Biochemist: How does a small helical binder grip a site made largely of strands, where hydrophobic side chains lie among charges and polar backbone groups?

The target is a ketosteroid isomerase-like protein from Azospirillum: MLRNDDDHQLVAKAVAALRDAMLAGDGATLQAMTMDQLTYGHSNSRLEDKAGFVGSLDGKNAFKALDLSDHAIQVVGDVAIARHTFDCVNNLADGKTSTAHIKVLQVWTKVDGSWKLLARQASPLPA

The starting minibinder has 64 residues: SPDLDESTPRGRIIKRIALRLADIVEENISDYDERLRVIARIVRVLSEETGASENYFYQFFIPI

A model of the two together, with the target as the first chain:
């Protein structure tokens, strides 16, 4: 571990890479970026483990668009808290779409020099 | 389209019904494309019967 500024930048890159992997349905990257102990809480209060999270996205075209904004990242030793606004367009049946606007908390932990996602929780934002 | 007013007893009951229907779909339909098609039919009915938008109801069926 070099310094807090380096870790902040590494966590910001990890957040962006996770977003890219989710948008792409890239299960291999999602698998590599997440702890086996992952808990992934959805805005509807449903909770998934790592296998559920990865399996729900791997090879799927679930998102037409996924945009993160209003980032706040705090690094405390080997733990990082990332918060952001999450705006997406979901691909639905027959070429239809829906949209979502949510607030996200992510907990990252540093393992062997790499930041991995340990927990995520979303909550709805007002329209 | 107006969203459902979840602060009212009617809105809370309708939200609870949607969440329970989402659980039934998740538990009984494993094929991804079939699940999306069934969700679309359910959401259409909920929107038509309540006046709330389809987008409002998708939040309960499409986990994010």
């Amino acid at each position: 571990m070099l310094r807090n500024d380096d870790d902040h930048q590494l966590v910001a890159k990890a957040v962006a890479a996770l977003r890219d992997a989710m948008l792409a349905g890239d299960g291999a990257t999602l698998q590599a970026m997440t702890m086996d102990q992952l808990t992934y809480g959805h805005s509807n209060s449903r909770l998934e483990d790592k296998a559920g999270f990865v399996g729900s996205l791997d090879g799927k075209n679930a998102f037409k668009a996924l945009d993160l904004s209003d980032h706040a990242i705090q690094v405390v030793g080997d733990v990082a808290i990332a918060r952001h606004t999450f705006d997406c367009v979901n691909n639905l049946a027959d070429g239809k779409t829906s949209t979502a606007h949510i607030k996200v908390l992510q907990v990252w932990t540093k393992v062997d020099g790499s930041w991995k996602l340990l927990a995520r929780q979303a909550s709805p934002l007002p329209a | 389209s107006p969203d459902l007013d979840e602060s009212t007893p009617r809105g809370r009951i309708i939200k609870r019904i949607a969440l329970r229907l989402a659980d039934i779909v998740e538990e009984n339909i494993s094929d991804y494309d079939e699940r999306l098609r069934v969700i679309a039919r359910i959401v259409r009915v909920l929107s038509e019967e309540t006046g709330a938008s389809e987008n409002y109801f998708y939040q309960f069926f499409i986990p994010i």

Structural biologist: It has to cover nonpolar surface while finding partners for the polar groups it buries. All structures and outcomes here are computed predictions rather than measurements.

Biochemist: What does E26K do in the binder's first helix?

Structural biologist: It ranks better and is carried forward. E26 only grazes the target's R46, whereas K26 forms a salt bridge with the target's E48, so the reversed charge probably helps by finding a complementary partner. The binder's L19 also settles against target R46.

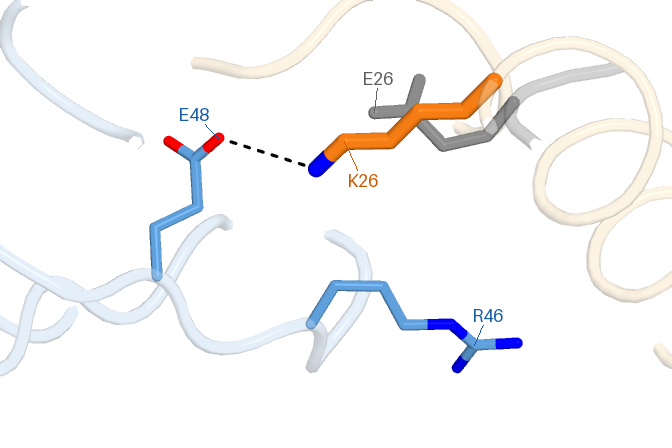
E26K near target R46 and E48, with the old side chain gray, the new one orange and target residues blue. These views use one predicted model apiece and draw its polar contacts as dashes; the discussion ignores those that don't recur across predictions.

Biochemist: And L19H, in the same helix?

Structural biologist: That design ranks worse than the best so far. Leucine rests against target R46, while histidine instead hydrogen-bonds to the backbone of target N44. The polar contact apparently fails to repay the lost packing.

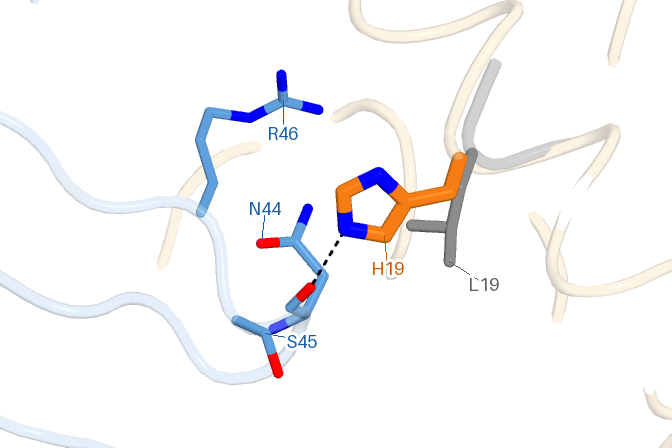
L19H beside target N44, S45 and R46.

Biochemist: What about R37I in the second helix, with P63R in the C-terminal loop?

Structural biologist: The pair ranks far worse. Beforehand, R37 skims target A93 and P63 lies against target H42. Afterward, the binder cannot be placed reliably, leaving no new contacts to interpret. Losing proline's rigidity might matter, but neither substitution is isolated.

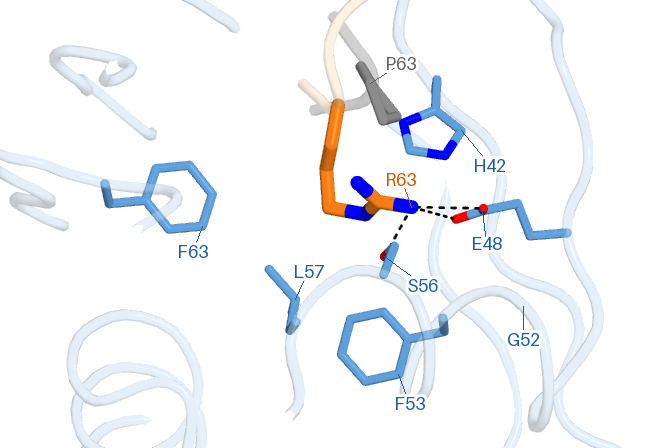
P63R with nearby target residues, including H42, E48 and F63.

Biochemist: How about D23N in the first helix and Y32L in the second?

Structural biologist: Together they rank far worse. D23's salt bridge to target R46 becomes a hydrogen bond from a neutral amide, and the binder's L19 loses its packing on that arginine. Y32 leans on target K60, which leucine hardly reaches. Either substitution could be costly.

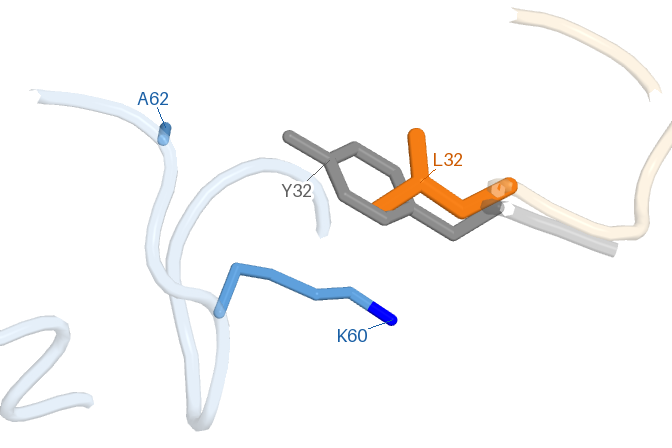
Y32L near target K60 and A62.

Biochemist: What happens with Y32A alone?

Structural biologist: It ranks far worse. A tyrosine ring can cover the hydrocarbon stretch of a lysine, but alanine's methyl scarcely meets target K60. That lost surface is a plausible cause.

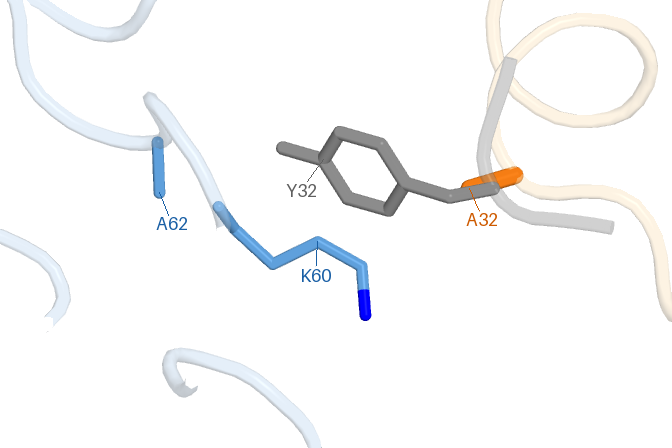
Y32A facing target K60 and A62.

Biochemist: And Q59R, in the third helix?

Structural biologist: The ranking is essentially unchanged, so Q59 stays. Glutamine brushes the target's N44 and P124, and arginine brushes its S43 and N44. Neither seems engaged enough to matter.

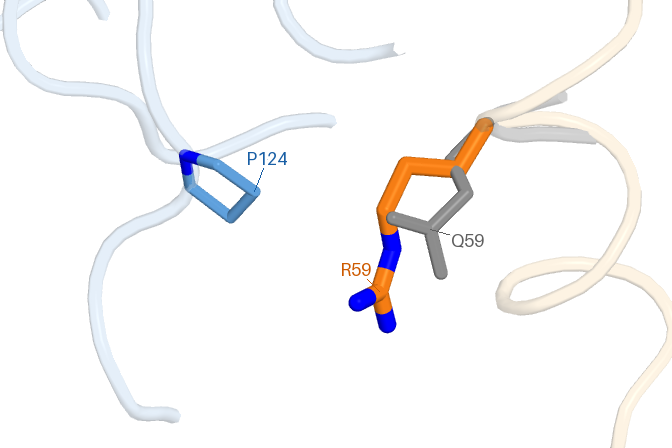
Q59R near target P124.

Biochemist: Suppose Y32K is combined with Y58H in the third helix?

Structural biologist: That ranks far worse. In the best design so far, Y32 sits against target K60 and Y58 against target L92 and S98. The variant has no dependable predicted placement, so repulsion between lysines and the loss of a broad ring are only candidate explanations.

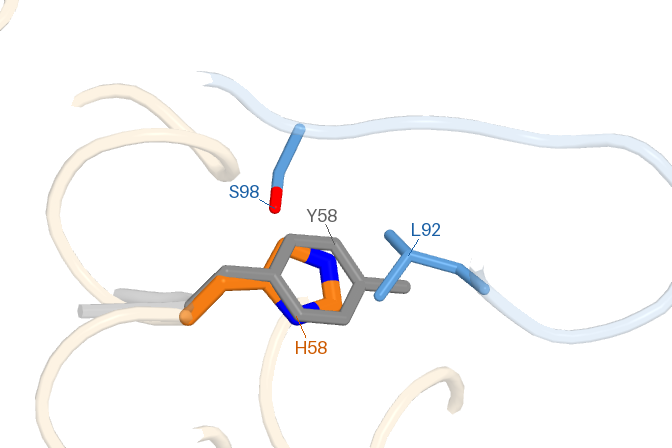
Y58H beside target L92 and S98.

Biochemist: What about Y32L with F60K, another third-helix substitution?

Structural biologist: This design also ranks far worse, and the contacts don't explain why. Here L32 does rest on target K60, and the binder's new lysine keeps the backbone hydrogen bond to target N44. The binder's N55 and Q59 even gain contacts with target T99.

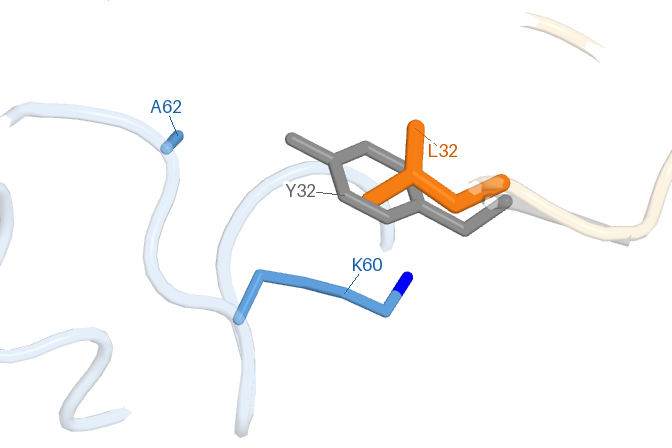
Y32L alongside target K60 and A62.

Biochemist: How do Y32W and R37M fare together?

Structural biologist: They rank worse. Tryptophan still covers target K60, and methionine lies against target A93 and D94, where arginine only skims A93. Added packing evidently guarantees nothing, and the source of the penalty is unclear.

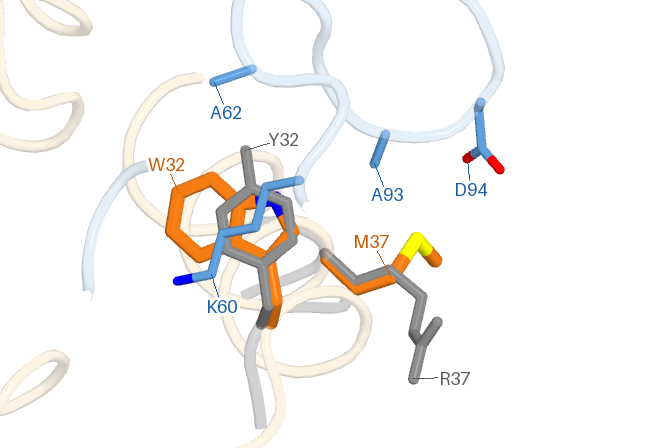
Y32W and R37M with target K60, A62, A93 and D94.

Biochemist: And F60L with I64Q, at the binder's C-terminus?

Structural biologist: That ranks better and becomes the best design so far, retaining E26K. L60 preserves the backbone hydrogen bond to target N44. I64 nestles among the target's F86, C88, A100 and I102. Glutamine exchanges I102 for target F63 and hydrogen-bonds to target N90, keeping backbone hydrogen bonds to target H42 and R120 but losing the one to S43.

Nearby, the binder's P63 gains a backbone hydrogen bond to target H42 and packing against N44. Binder N55 closes onto target T99, while binder I62 eases away from target N90 and L92. An amide may suit this partly polar pocket, but the gain belongs to the pair.

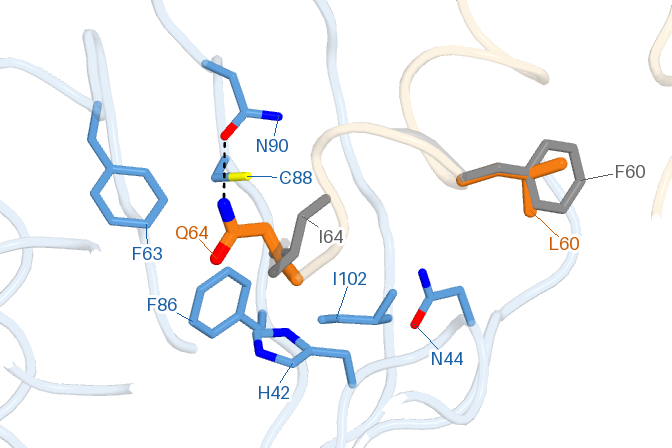
I64Q and F60L among target H42, N44, F63, F86, C88, N90 and I102.

Biochemist: From that design, what does Y32Q do?

Structural biologist: It ranks worse. Glutamine still lies against target K60, so contact alone seems insufficient. The binder's R35 also ends up near that lysine, possibly adding repulsion.

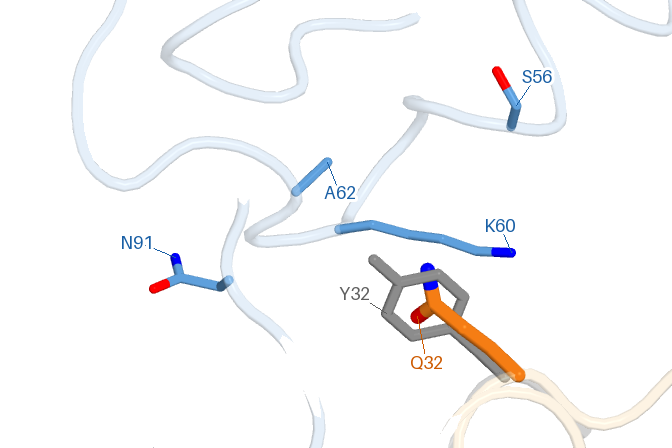
Y32Q with target S56, K60, A62 and N91.

Biochemist: What about N55A, in the third helix?

Structural biologist: Alanine ranks worse. Asparagine fits against target T99 and hydrogen-bonds to its backbone and side chain, whereas alanine has no polar side chain and makes no lasting contact. The binder's L19 and L60 also lose contacts with target N44. New contacts from binder Q59 and I62 apparently don't compensate.

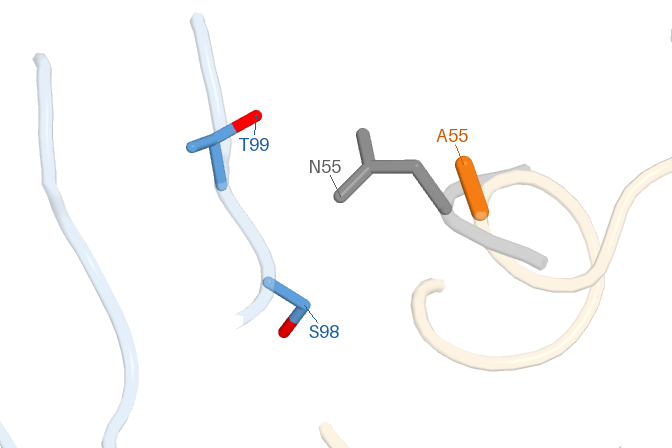
N55A beside target S98 and T99.

Biochemist: And Y32F with I62M in the terminal loop?

Structural biologist: The combination ranks far worse. Phenylalanine keeps the packing against target K60, and methionine, like isoleucine, only grazes target N90 and L92. These contacts don't account for the drop, and the missing hydroxyl cannot be blamed separately.

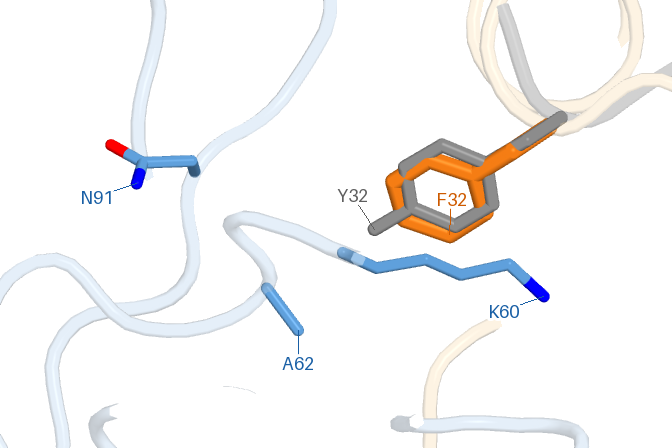
Y32F near target K60, A62 and N91.

Biochemist: How does L19A compare?

Structural biologist: It ranks worse. In the best design so far, L19 rests on target N44 and has a backbone hydrogen bond to target R46. Alanine retains only a glancing contact with R46, and the binder's K26 now sits near that like charge. Leucine's bulk may help position this helix.

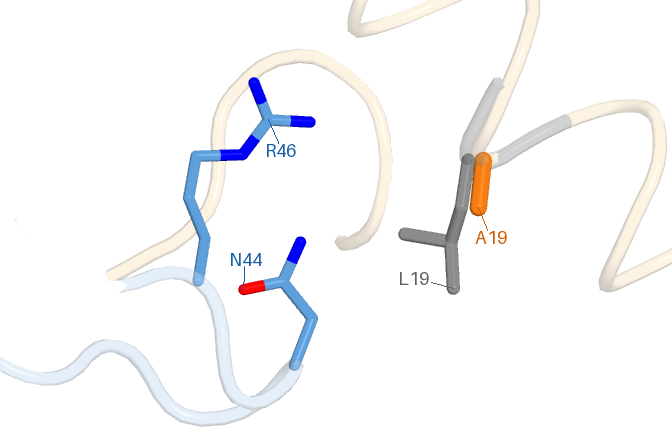
L19A next to target N44 and R46.

Biochemist: What does N55E give?

Structural biologist: A design that ranks worse. Glutamate keeps the hydrogen bonding to target T99 but shifts its packing to target S98, and the binder's L19 loses its hold on target N44. As with alanine, binder Q59 gains a bond to target T99 and binder I62 meets target N90. The longer, charged side chain may disturb the fit.

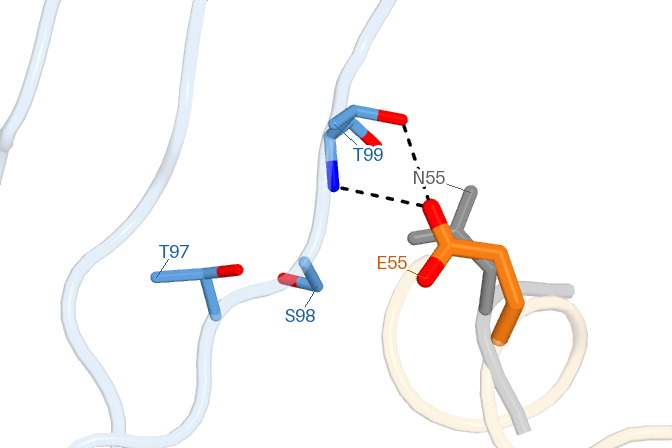
N55E along target T97, S98 and T99.

Biochemist: And Y32S?

Structural biologist: Serine ranks worse. It has a hydroxyl, like tyrosine, but hardly reaches target K60, suggesting that a hydroxyl without the ring is not enough.

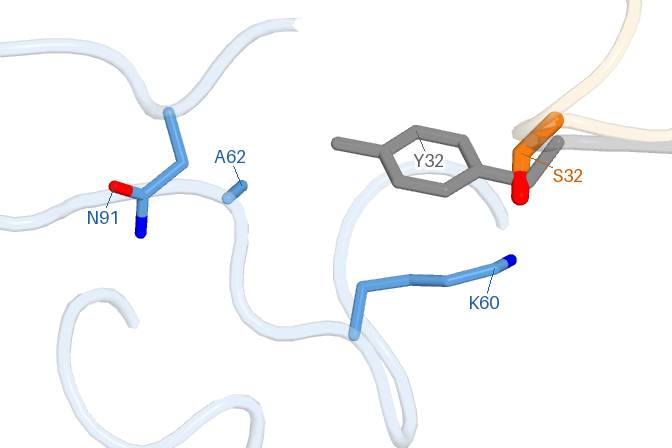
Y32S with target K60, A62 and N91.

Biochemist: What about L19I?

Structural biologist: It ranks worse too. Packing against target N44 and the backbone hydrogen bond to target R46 give way to a faint touch on R46. Isoleucine matches leucine in size but branches closer to the backbone, so shape probably matters.

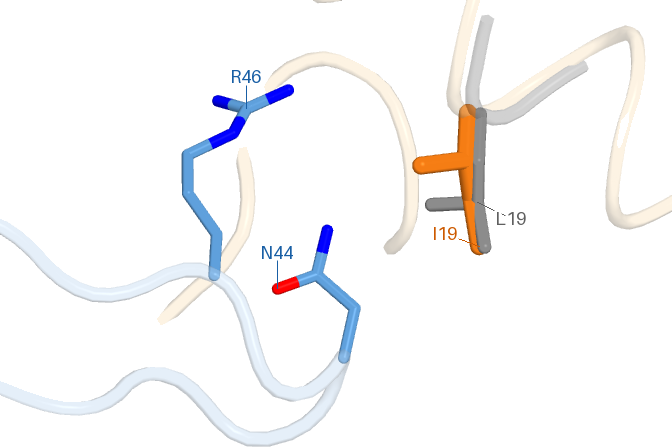
L19I beside target N44 and R46.

Biochemist: Which design is best overall?

Structural biologist: The one carrying E26K, F60L and I64Q. It ranks far better than the start, and its predicted interface is confident.

Its sequence is: SPDLDESTPRGRIIKRIALRLADIVKENISDYDERLRVIARIVRVLSEETGASENYFYQLFIPQ

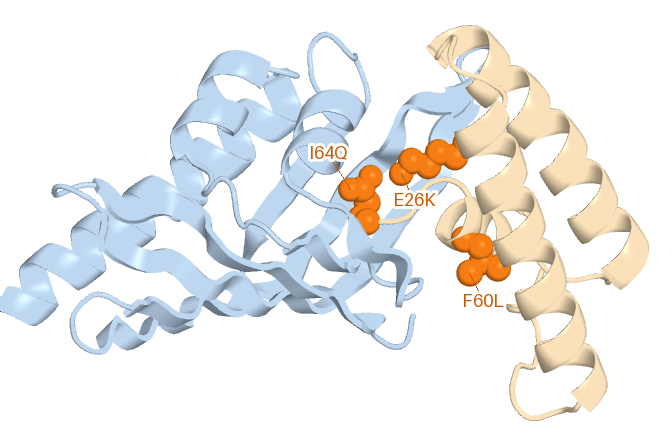
The final complex, with the target pale blue, the binder pale orange and side chains that differ from the start as orange spheres.

Biochemist: So what does this target want from a binder?

Structural biologist: The predictions favor complementary charges on the first helix, with D23 facing target R46 and K26 facing target E48, plus leucine at 19 against target N44. They favor tyrosine at 32 over target K60 and asparagine's short amide at 55 against target T99. The binder's L36 and Y58 offer hydrophobic surface to target L92, though neither is tested alone.

Toward the C-terminus, they favor backbone hydrogen bonds to the target's H42, N44 and R120, with P63 retained and L60 and Q64 taken together, the glutamine reaching target N90. Binder position 59 tolerates arginine without benefit.

They argue against small or flexible polar replacements at binder position 32, histidine, alanine or isoleucine at 19, and alanine or glutamate at 55. Even other aromatics at 32 deserve caution, although that evidence comes only from paired substitutions.